Q: The target is the putative ATP-dependent zinc protease domain-containing protein from Ponticaulis sp., possibly just one domain of it, and the binder is a 64-residue minibinder. Here are both chains. How does the starting design sit?
Target sequence: MMELGHMLRSKTLMGALVAASVVFCAPSHAKQDKVTFGYLETVYLGDLALEMSAKLDSGADFSSVYAREIDLYRDDDDDEWVRFKLVGDDGRTIRFNKKVIRTALIKTKTGGTVDRPVISLRVCINGLAADTPVNLADRSEFDHPFLVGREYLAPRILIDSGQSYTAENECDPVSSEDEEDGVS
Starting binder sequence: PLNLTKIVRQNASKFNEQQKETLFEVARELGRQAAQGGGPSPEEMVRILQELMQRFLDEQRAAQ

The predicted pose of the binder on its target:
Amino acid sequence: MMELGHMLRSKTLMGALVAASVVFCAPSHAKQDKVTFGYLETVYLGDLALEMSAKLDSGADFSSVYAREIDLYRDDDDDEWVRFKLVGDDGRTIRFNKKVIRTALIKTKTGGTVDRPVISLRVCINGLAADTPVNLADRSEFDHPFLVGREYLAPRILIDSGQSYTAENECDPVSSEDEEDGVS
Amino acid sequence: PLNLTKIVRQNASKFNEQQKETLFEVARELGRQAAQGGGPSPEEMVRILQELMQRFLDEQRAAQ
């Protein structure tokens, strides 16, 4: 009787704690869940939705794009701007004219540094769209012309490193004043 | 313009991850060649991609 009573007191206390824990662990309304994507995805860049292959890279703090014909200039208010060209996976060429929001210093393989203009770019993946800072780089030696960094990933994306190209939806273009289809 | 990556995307569920990555890589390379004004004709590019897809499907059947 005392041994059975002792076991019942112990199990009753354990059972009550387990029940309380289960109720507390129920899903709660805290924030929107992140979207899961593969480590490689098709993305749509800018207002005109230029299609590019992207690596989603949790090892990179910032996003970077293979840009060509980079031409820096200053307007009448002494603000810095950049004209550049992106070439999409579908062969489209889009020309951009964007305000430079900062200059990034990037370490090269040879131990030096290069200056990269940083602009704000719309990035859309499977209908999930947000503006993010993107540095303009020569990425001719990389397999993927666009790199999605942690600044874009952290608030919205989980990476499944075992999957690729999971996004089924294209992103639609919107009207633009600073982006136009180029002549290739 | 010809969009070869769209063709791959519409069929992607048929292939394993390595096959899918290879198909996108080939489609992107063909697209780069077209943008530079070189490479196969548009009809030949589609044929190349479709033949690769068929080869992968045949490999899957042979492995069953």

A: Everything discussed here, structures and binding outcomes alike, is computed; nothing has been measured. In the model, the binder lays its first two helices and the loop before them across target strands and loops rich in acidic residues. At the start of the binder, N3 and T5 hydrogen-bond to target E51, K6 pairs with target E170, and R9 bonds to target Y44 while forming salt bridges with E51 and E170. Along helix 2, binder E17, K20 and E21 meet the target loop around S164, F24 lies against target Y165, R28 reaches S53, D89 and the backbone of D143, and A35 touches G91. Helix 3 stays off the target. This design is the first reference.

Q: Step one joins two helix 2 mutations, E17R/R28Q. Does the pair sacrifice predicted binding strength?

A: No, predicted strength is preserved, and the reference stays as it is. E17 hydrogen-bonds to target S164 and rests on Q163; R17 gives up those bonds but spreads over G162, Q163 and S164. Q28 still bonds to target D89 and adds Y165, but loses S53 and the D143 backbone. A gain at one position may be offsetting a loss at the other, though the pair alone can't show it.

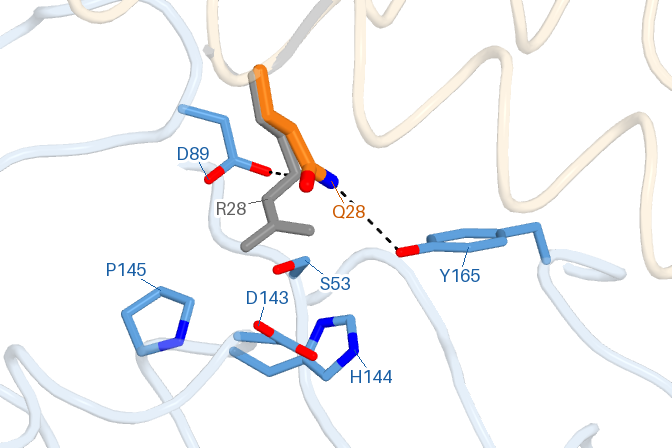
Close-up of R28Q, with the old side chain in gray, the new one in orange and target residues including S53, D89, D143 and Y165 in blue. Dashes in these pictures mark polar contacts in a single prediction; the description keeps to bonds found in a majority of the models.

Q: Step two returns to the starting design and tries N3I/E21K. In what direction, if any, is that predicted to move binding?

A: Downward, by prediction, so the reference is unchanged. N3, in the opening loop, hydrogen-bonds to target E51 and touches D90; I3 makes no lasting contact. On helix 2, E21 bonds to target Y39 and S164 and also lies against L40, while K21 keeps only the Y39 bond. Isoleucine's side chain can't hydrogen-bond, which probably contributes, but the two mutations' shares can't be separated.

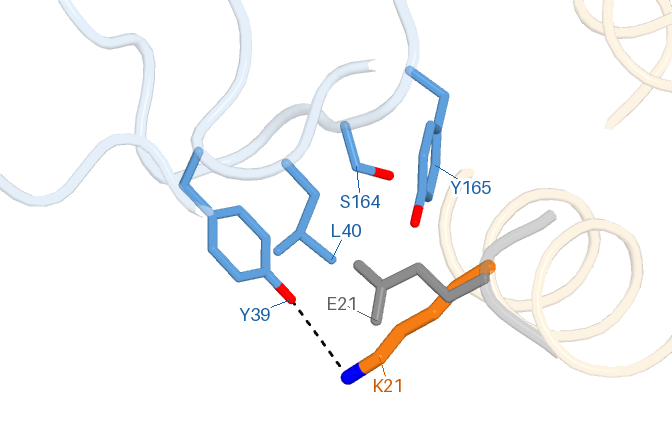
Close-up of E21K beside target residues Y39, L40, S164 and Y165.

Q: Step three is a single mutation in helix 1: R9K. Is the variant predicted to be a weaker binder than the reference, or a stronger one?

A: A much weaker one, by prediction, and the reference stands. R9 serves three target residues at once, Y44, E51 and E170. With K9 the model no longer settles on a reliable placement, so there are no new contacts to read. Lysine keeps the positive charge, so charge alone seems insufficient here; arginine's larger head group, able to make more hydrogen bonds, is the likely difference.

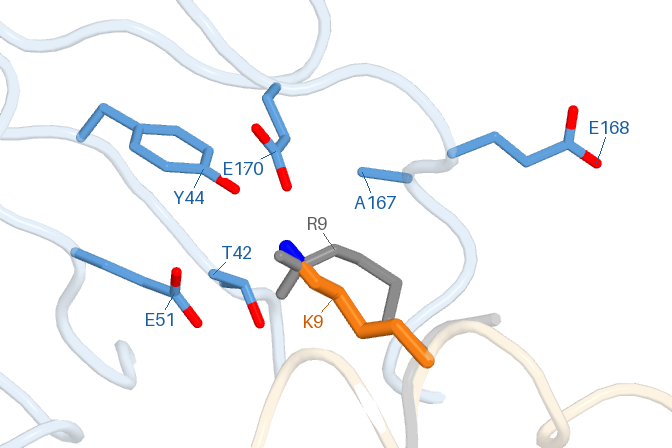
Close-up of R9K among target residues Y44, E51, E168 and E170.

Q: Step four combines K6T in helix 1 with F24I in helix 2. Is this variant predicted to bind more strongly?

A: No, the prediction is for far weaker binding, and the reference is kept. K6 forms a salt bridge with target E170, and F24 lies against target Y165. The variant has no dependable modelled pose. Threonine has no charge to offer E170 and isoleucine has no aromatic ring to set against Y165, so either change could plausibly hurt; the blame can't be divided.

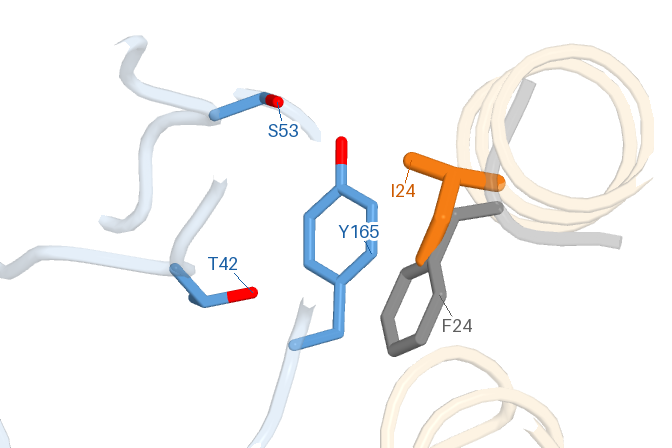
Close-up of F24I near target residues T42, S53 and Y165.

Q: Step five changes only helix 2's R28, to threonine. Is R28T likely to be harmful to predicted binding?

A: Yes, likely harmful by prediction, so R28 remains. It touches target S53 and D89 and hydrogen-bonds to the backbone of D143. T28 keeps only the contact with D89. Threonine is short and uncharged, which probably explains why it can't replace an arginine that reaches several target residues.

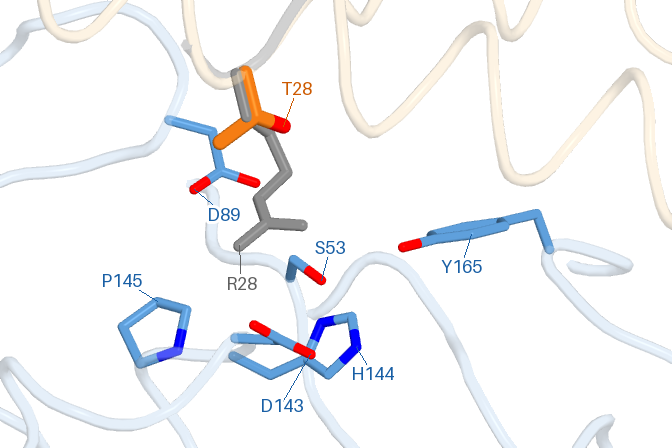
Close-up of R28T with target residues S53, D89, D143 and Y165.

Q: Step six pairs N3R in the opening loop with F24L in helix 2. Does it sacrifice predicted binding strength?

A: Yes, a great deal of predicted strength is sacrificed, and the reference holds. N3's bond to target E51 and F24's contact with Y165 are both put at risk, and the model finds no trustworthy arrangement for the variant. Leucine is greasy but not aromatic, which may matter beside Y165. Whether R3 does harm too is unknown: an arginine near acidic E51 and D90 looks reasonable on charge, and this pair can't isolate its effect.

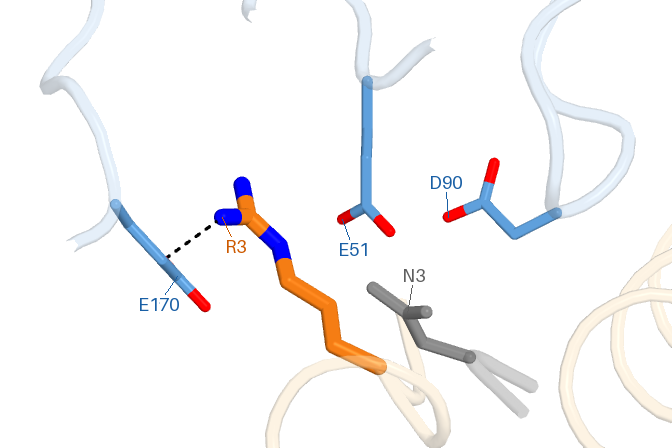
Close-up of N3R near target residues E51, D90 and E170.

Q: Step seven takes E17R on its own, without R28Q. In what direction, if any, is it predicted to move binding?

A: Upward, by prediction, and E17R is carried forward into the new reference. As before, E17's hydrogen bonds to S164 give way to R17's broader contact with target G162, Q163 and S164, and nearby E21 now also touches Y165. The longer side chain's wider coverage is a likely reason. Since E17R is predicted to do better alone than with R28Q, the glutamine at 28 appears to cost something.

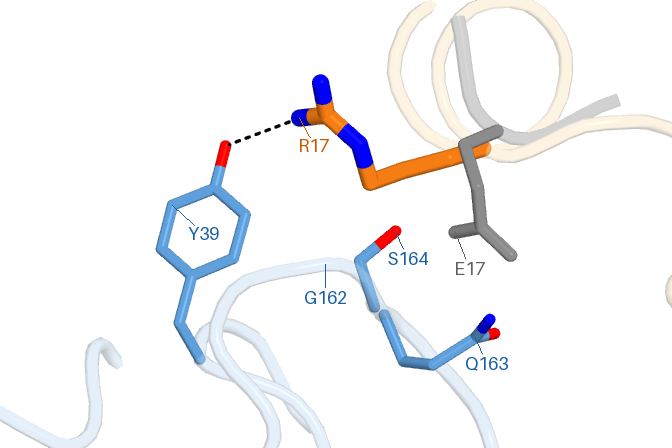
Close-up of E17R with target residues Y39, G162, Q163 and S164.

Q: Step eight goes back to position 9, now in the E17R background, with R9F. Is a weaker or a stronger binder predicted, measured against the reference?

A: A far weaker one, by prediction, so R9 stays. In this reference it still bonds to target Y44 and bridges E51 and E170, and it also lies against E168. No confident placement emerges with F9. Phenylalanine has size but no charge, so it can't answer a cluster of target glutamates, which fits the loss.

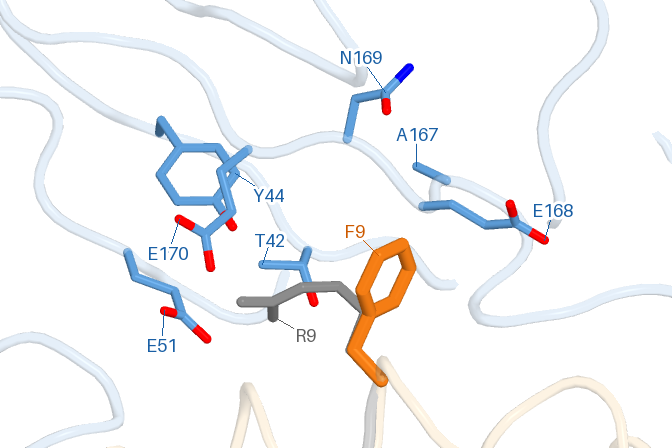
Close-up of R9F, laid onto the earlier design's pose, with target residues Y44, E51, E168 and E170.

Q: Step nine joins two helix 2 mutations, F24A/G31S. Is the variant predicted to bind more strongly?

A: No, the prediction is for much weaker binding, and neither mutation is kept. F24 covers target Y165, whereas G31 only grazes D89. The variant's pose can't be trusted, so its contacts are unknown. Alanine removes nearly all of the side chain facing Y165, making F24A the likelier culprit, but G31S isn't tested separately.

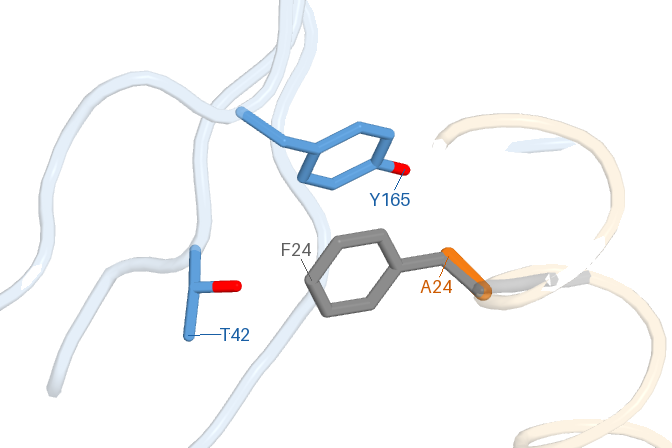
Close-up of F24A, laid onto the earlier design's pose, with target residues T42 and Y165.

Q: Step ten also changes position 31, this time as G31M, together with R55K in helix 3. Is the pair likely to be harmful to predicted binding?

A: No, likely beneficial by prediction, and both mutations enter the reference. M31 lies against target D89 and D90, where glycine has no side chain to offer. Position 55 makes no steady target contact before or after, so the contacts point to M31, without proving it. There are small costs: R17 no longer touches S164, and R28 loses its bond to the D143 backbone.

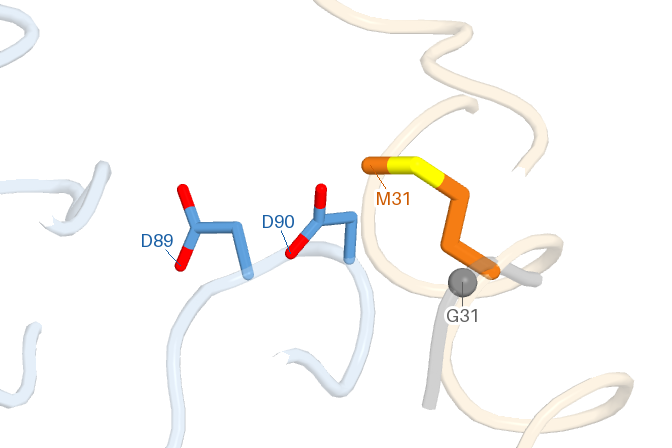
Close-up of G31M beside target residues D89 and D90.

Q: Step eleven mutates two places away from the interface, E25K in helix 2 and S41P in the loop after it. Does that sacrifice predicted binding strength?

A: No, predicted strength improves, and both are carried forward. Neither residue touches the target before or after, so direct contacts don't explain the result. Elsewhere, R28 gains a salt bridge with target D89 and regains the D143 backbone bond, and N3 touches D90 again, while R28's bond to Y165 and M31's contact with D89 disappear. Which mutation helps, and how, remains open.

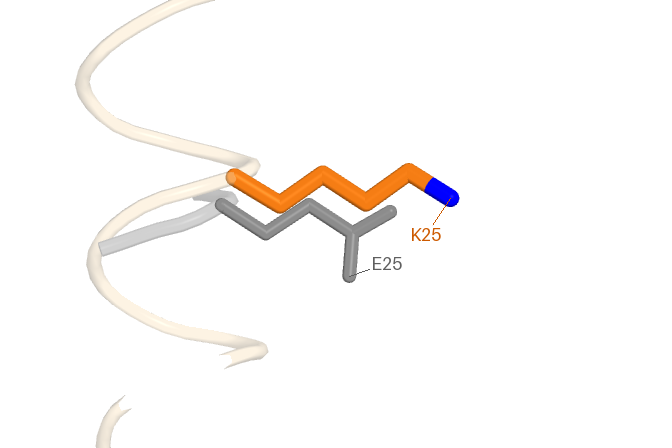
Close-up of E25K, with no target residue near enough to be drawn.

Q: Step twelve replaces the newly added methionine: M31S. In what direction, if any, is this predicted to move binding?

A: Downward, by prediction, so M31 stays. S31 looks respectable locally: it still touches target D90 and adds a hydrogen bond to the backbone of D89. But N3 loses its contacts with E51 and D90, and R28 loses its salt bridge with D89. Serine is much smaller than methionine, so less surface covered is a plausible reason, and one new hydrogen bond doesn't appear to make up for it.

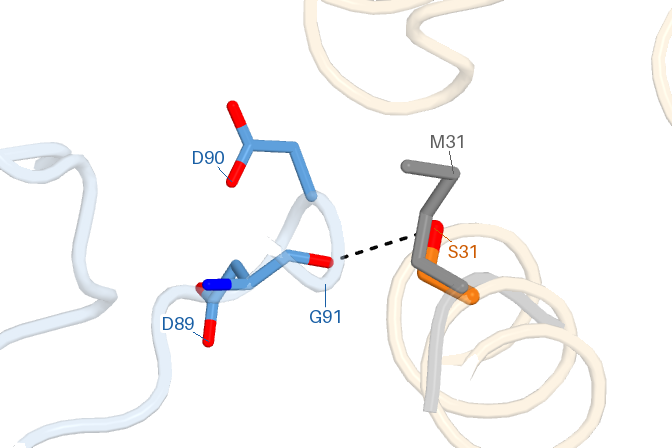
Close-up of M31S with target residues D89, D90 and G91.

Q: Step thirteen tries T5H in helix 1 with K20M in helix 2. Does the prediction make this variant a weaker binder than the reference, or a stronger one?

A: A far weaker one, by prediction, and the reference is unchanged. T5 hydrogen-bonds to target E51, and K20 to the backbone of S164. The variant yields no pose solid enough to interpret. Methionine can't supply K20's hydrogen bond, one possible cause, but histidine at 5 may be equally to blame.

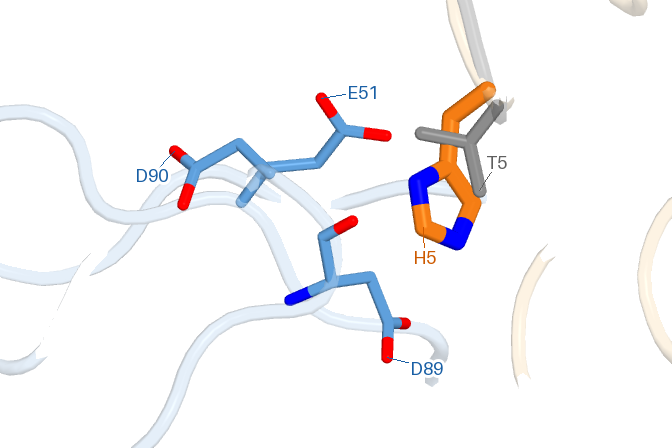
Close-up of T5H, laid onto the earlier design's pose, with target residues E51, D89 and D90.

Q: Step fourteen changes both basic residues of helix 1 that face the glutamates, K6R/R9G. Is it predicted to bind more strongly?

A: No, the prediction is for far weaker binding, and both originals remain. K6 pairs with target E170; R9 handles Y44, E51, E168 and E170. The model gives no reliable pose. K6R keeps its charge, while glycine strips position 9 of its side chain altogether, so R9G is the likelier source of damage, in line with the predicted losses from R9K and R9F alone.

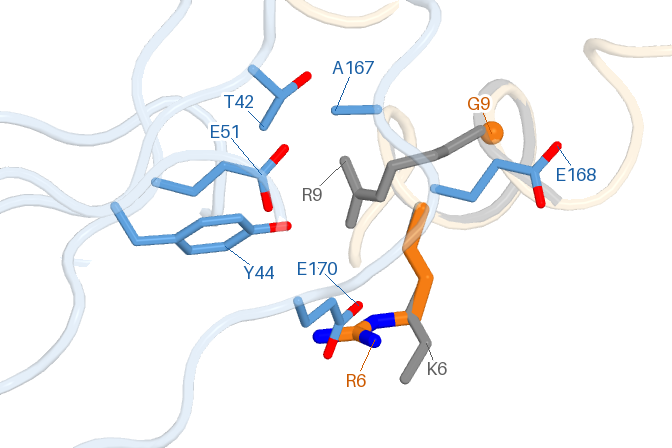
Close-up of K6R and R9G, laid onto the earlier design's pose, with target residues Y44, E51, E168 and E170.

Q: Step fifteen pairs L2M in the opening loop with R28N in helix 2. Is it likely to be harmful to predicted binding?

A: Yes, likely very harmful by prediction, so neither is adopted. L2 makes only a marginal contact with target D90, while R28 touches S53, bridges D89 and bonds to the D143 backbone. The variant's placement is too uncertain to read. Asparagine is shorter than arginine and carries no charge, a probable factor, although L2M isn't ruled out.

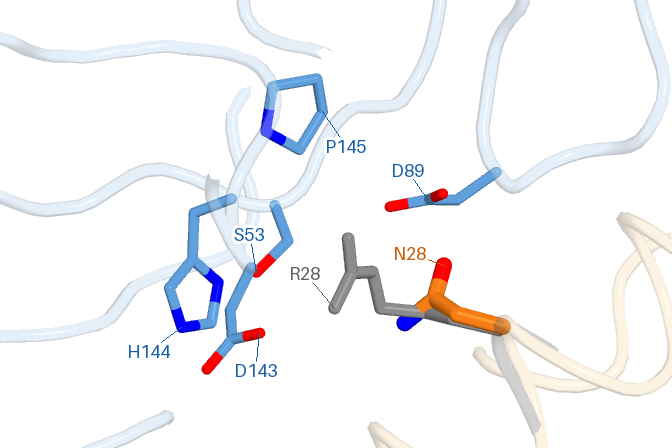
Close-up of R28N, laid onto the earlier design's pose, with target residues S53, D89 and D143.

Q: Step sixteen makes two mutations in the opening loop, L2V/N3L. Does it sacrifice predicted binding strength?

A: Yes, predicted strength is sacrificed, and the reference stands. V2 still only brushes target D90, as L2 does. L3 makes no steady contact, so the bond to E51 is gone, and K6 loses its salt bridge with E170. M31 regains D89, evidently not enough. Leucine can't replace asparagine's side-chain hydrogen bond, a likely reason that also fits N3I.

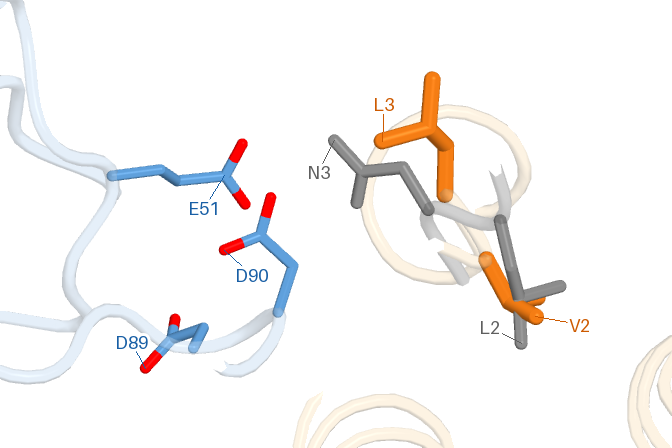
Close-up of L2V and N3L near target residues E51, D89 and D90.

Q: Step seventeen is R28K, which keeps the positive charge. In what direction, if any, is it predicted to move binding?

A: Downward, by prediction, so R28 is retained. K28 still touches target S53 and D89 and hydrogen-bonds to S53, but the salt bridge with D89 and the bond to the D143 backbone are lost. N3 also drops its contact with D90, while M31 picks up D89. As at position 9, a positive charge alone seems not to be enough; arginine's larger head group probably matters.

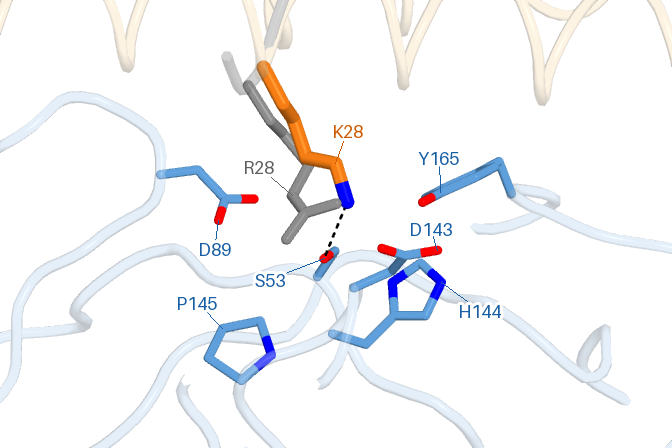
Close-up of R28K with target residues S53, D89, D143 and Y165.

Q: That is the last step. Which design is predicted to be best overall?

A: The reference from step eleven, which carries E17R, G31M, R55K, E25K and S41P. It is predicted to bind far better than the starting design, with a confidently modelled interface.
Final binder sequence: PLNLTKIVRQNASKFNRQQKETLFKVARELMRQAAQGGGPPPEEMVRILQELMQKFLDEQRAAQ

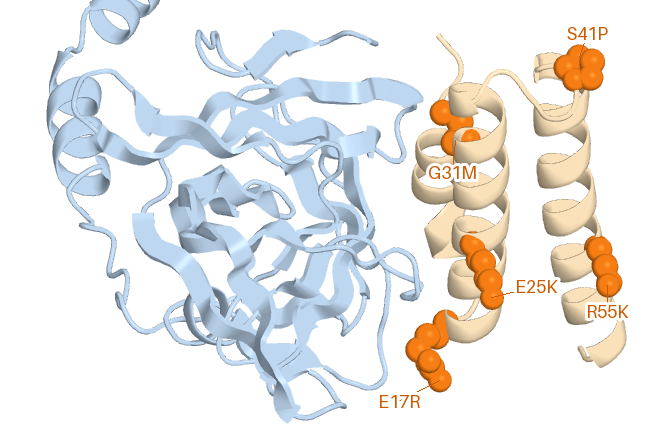
The whole final complex, with the target in pale blue, the binder in pale orange and the side chains that differ from the start as orange spheres.

Q: So what does this target want from a binder?

A: The predictions favor arginine at the binder's positions 9 and 28, facing target E51, E168 and E170 in one case and D89 and the D143 backbone in the other. Lysine alone is predicted to be worse at both, so matching the charge isn't enough. Position 3 favors a small polar side chain that can bond to E51; greasy replacements lose that contact, though both were tested in pairs. At 17, a long, basic arginine is predicted to beat glutamate, and at 31 methionine to beat serine.

Other lessons are less certain. Keeping an aromatic at 24, against target Y165, looks wise: isoleucine, leucine and alanine all accompany large predicted losses, but always with a second mutation. Likewise, K6, T5, K20 and E21 make sensible polar or charged contacts, yet none is tested alone. The predicted gain from E25K/S41P has no explanation in the direct contacts, and R55K's share in its pair is unknown.

What the predictions advise avoiding, then, is trimming or neutralizing the key arginines, putting greasy residues where the loop meets E51, and judging a mutation by one new hydrogen bond while contacts elsewhere slip away.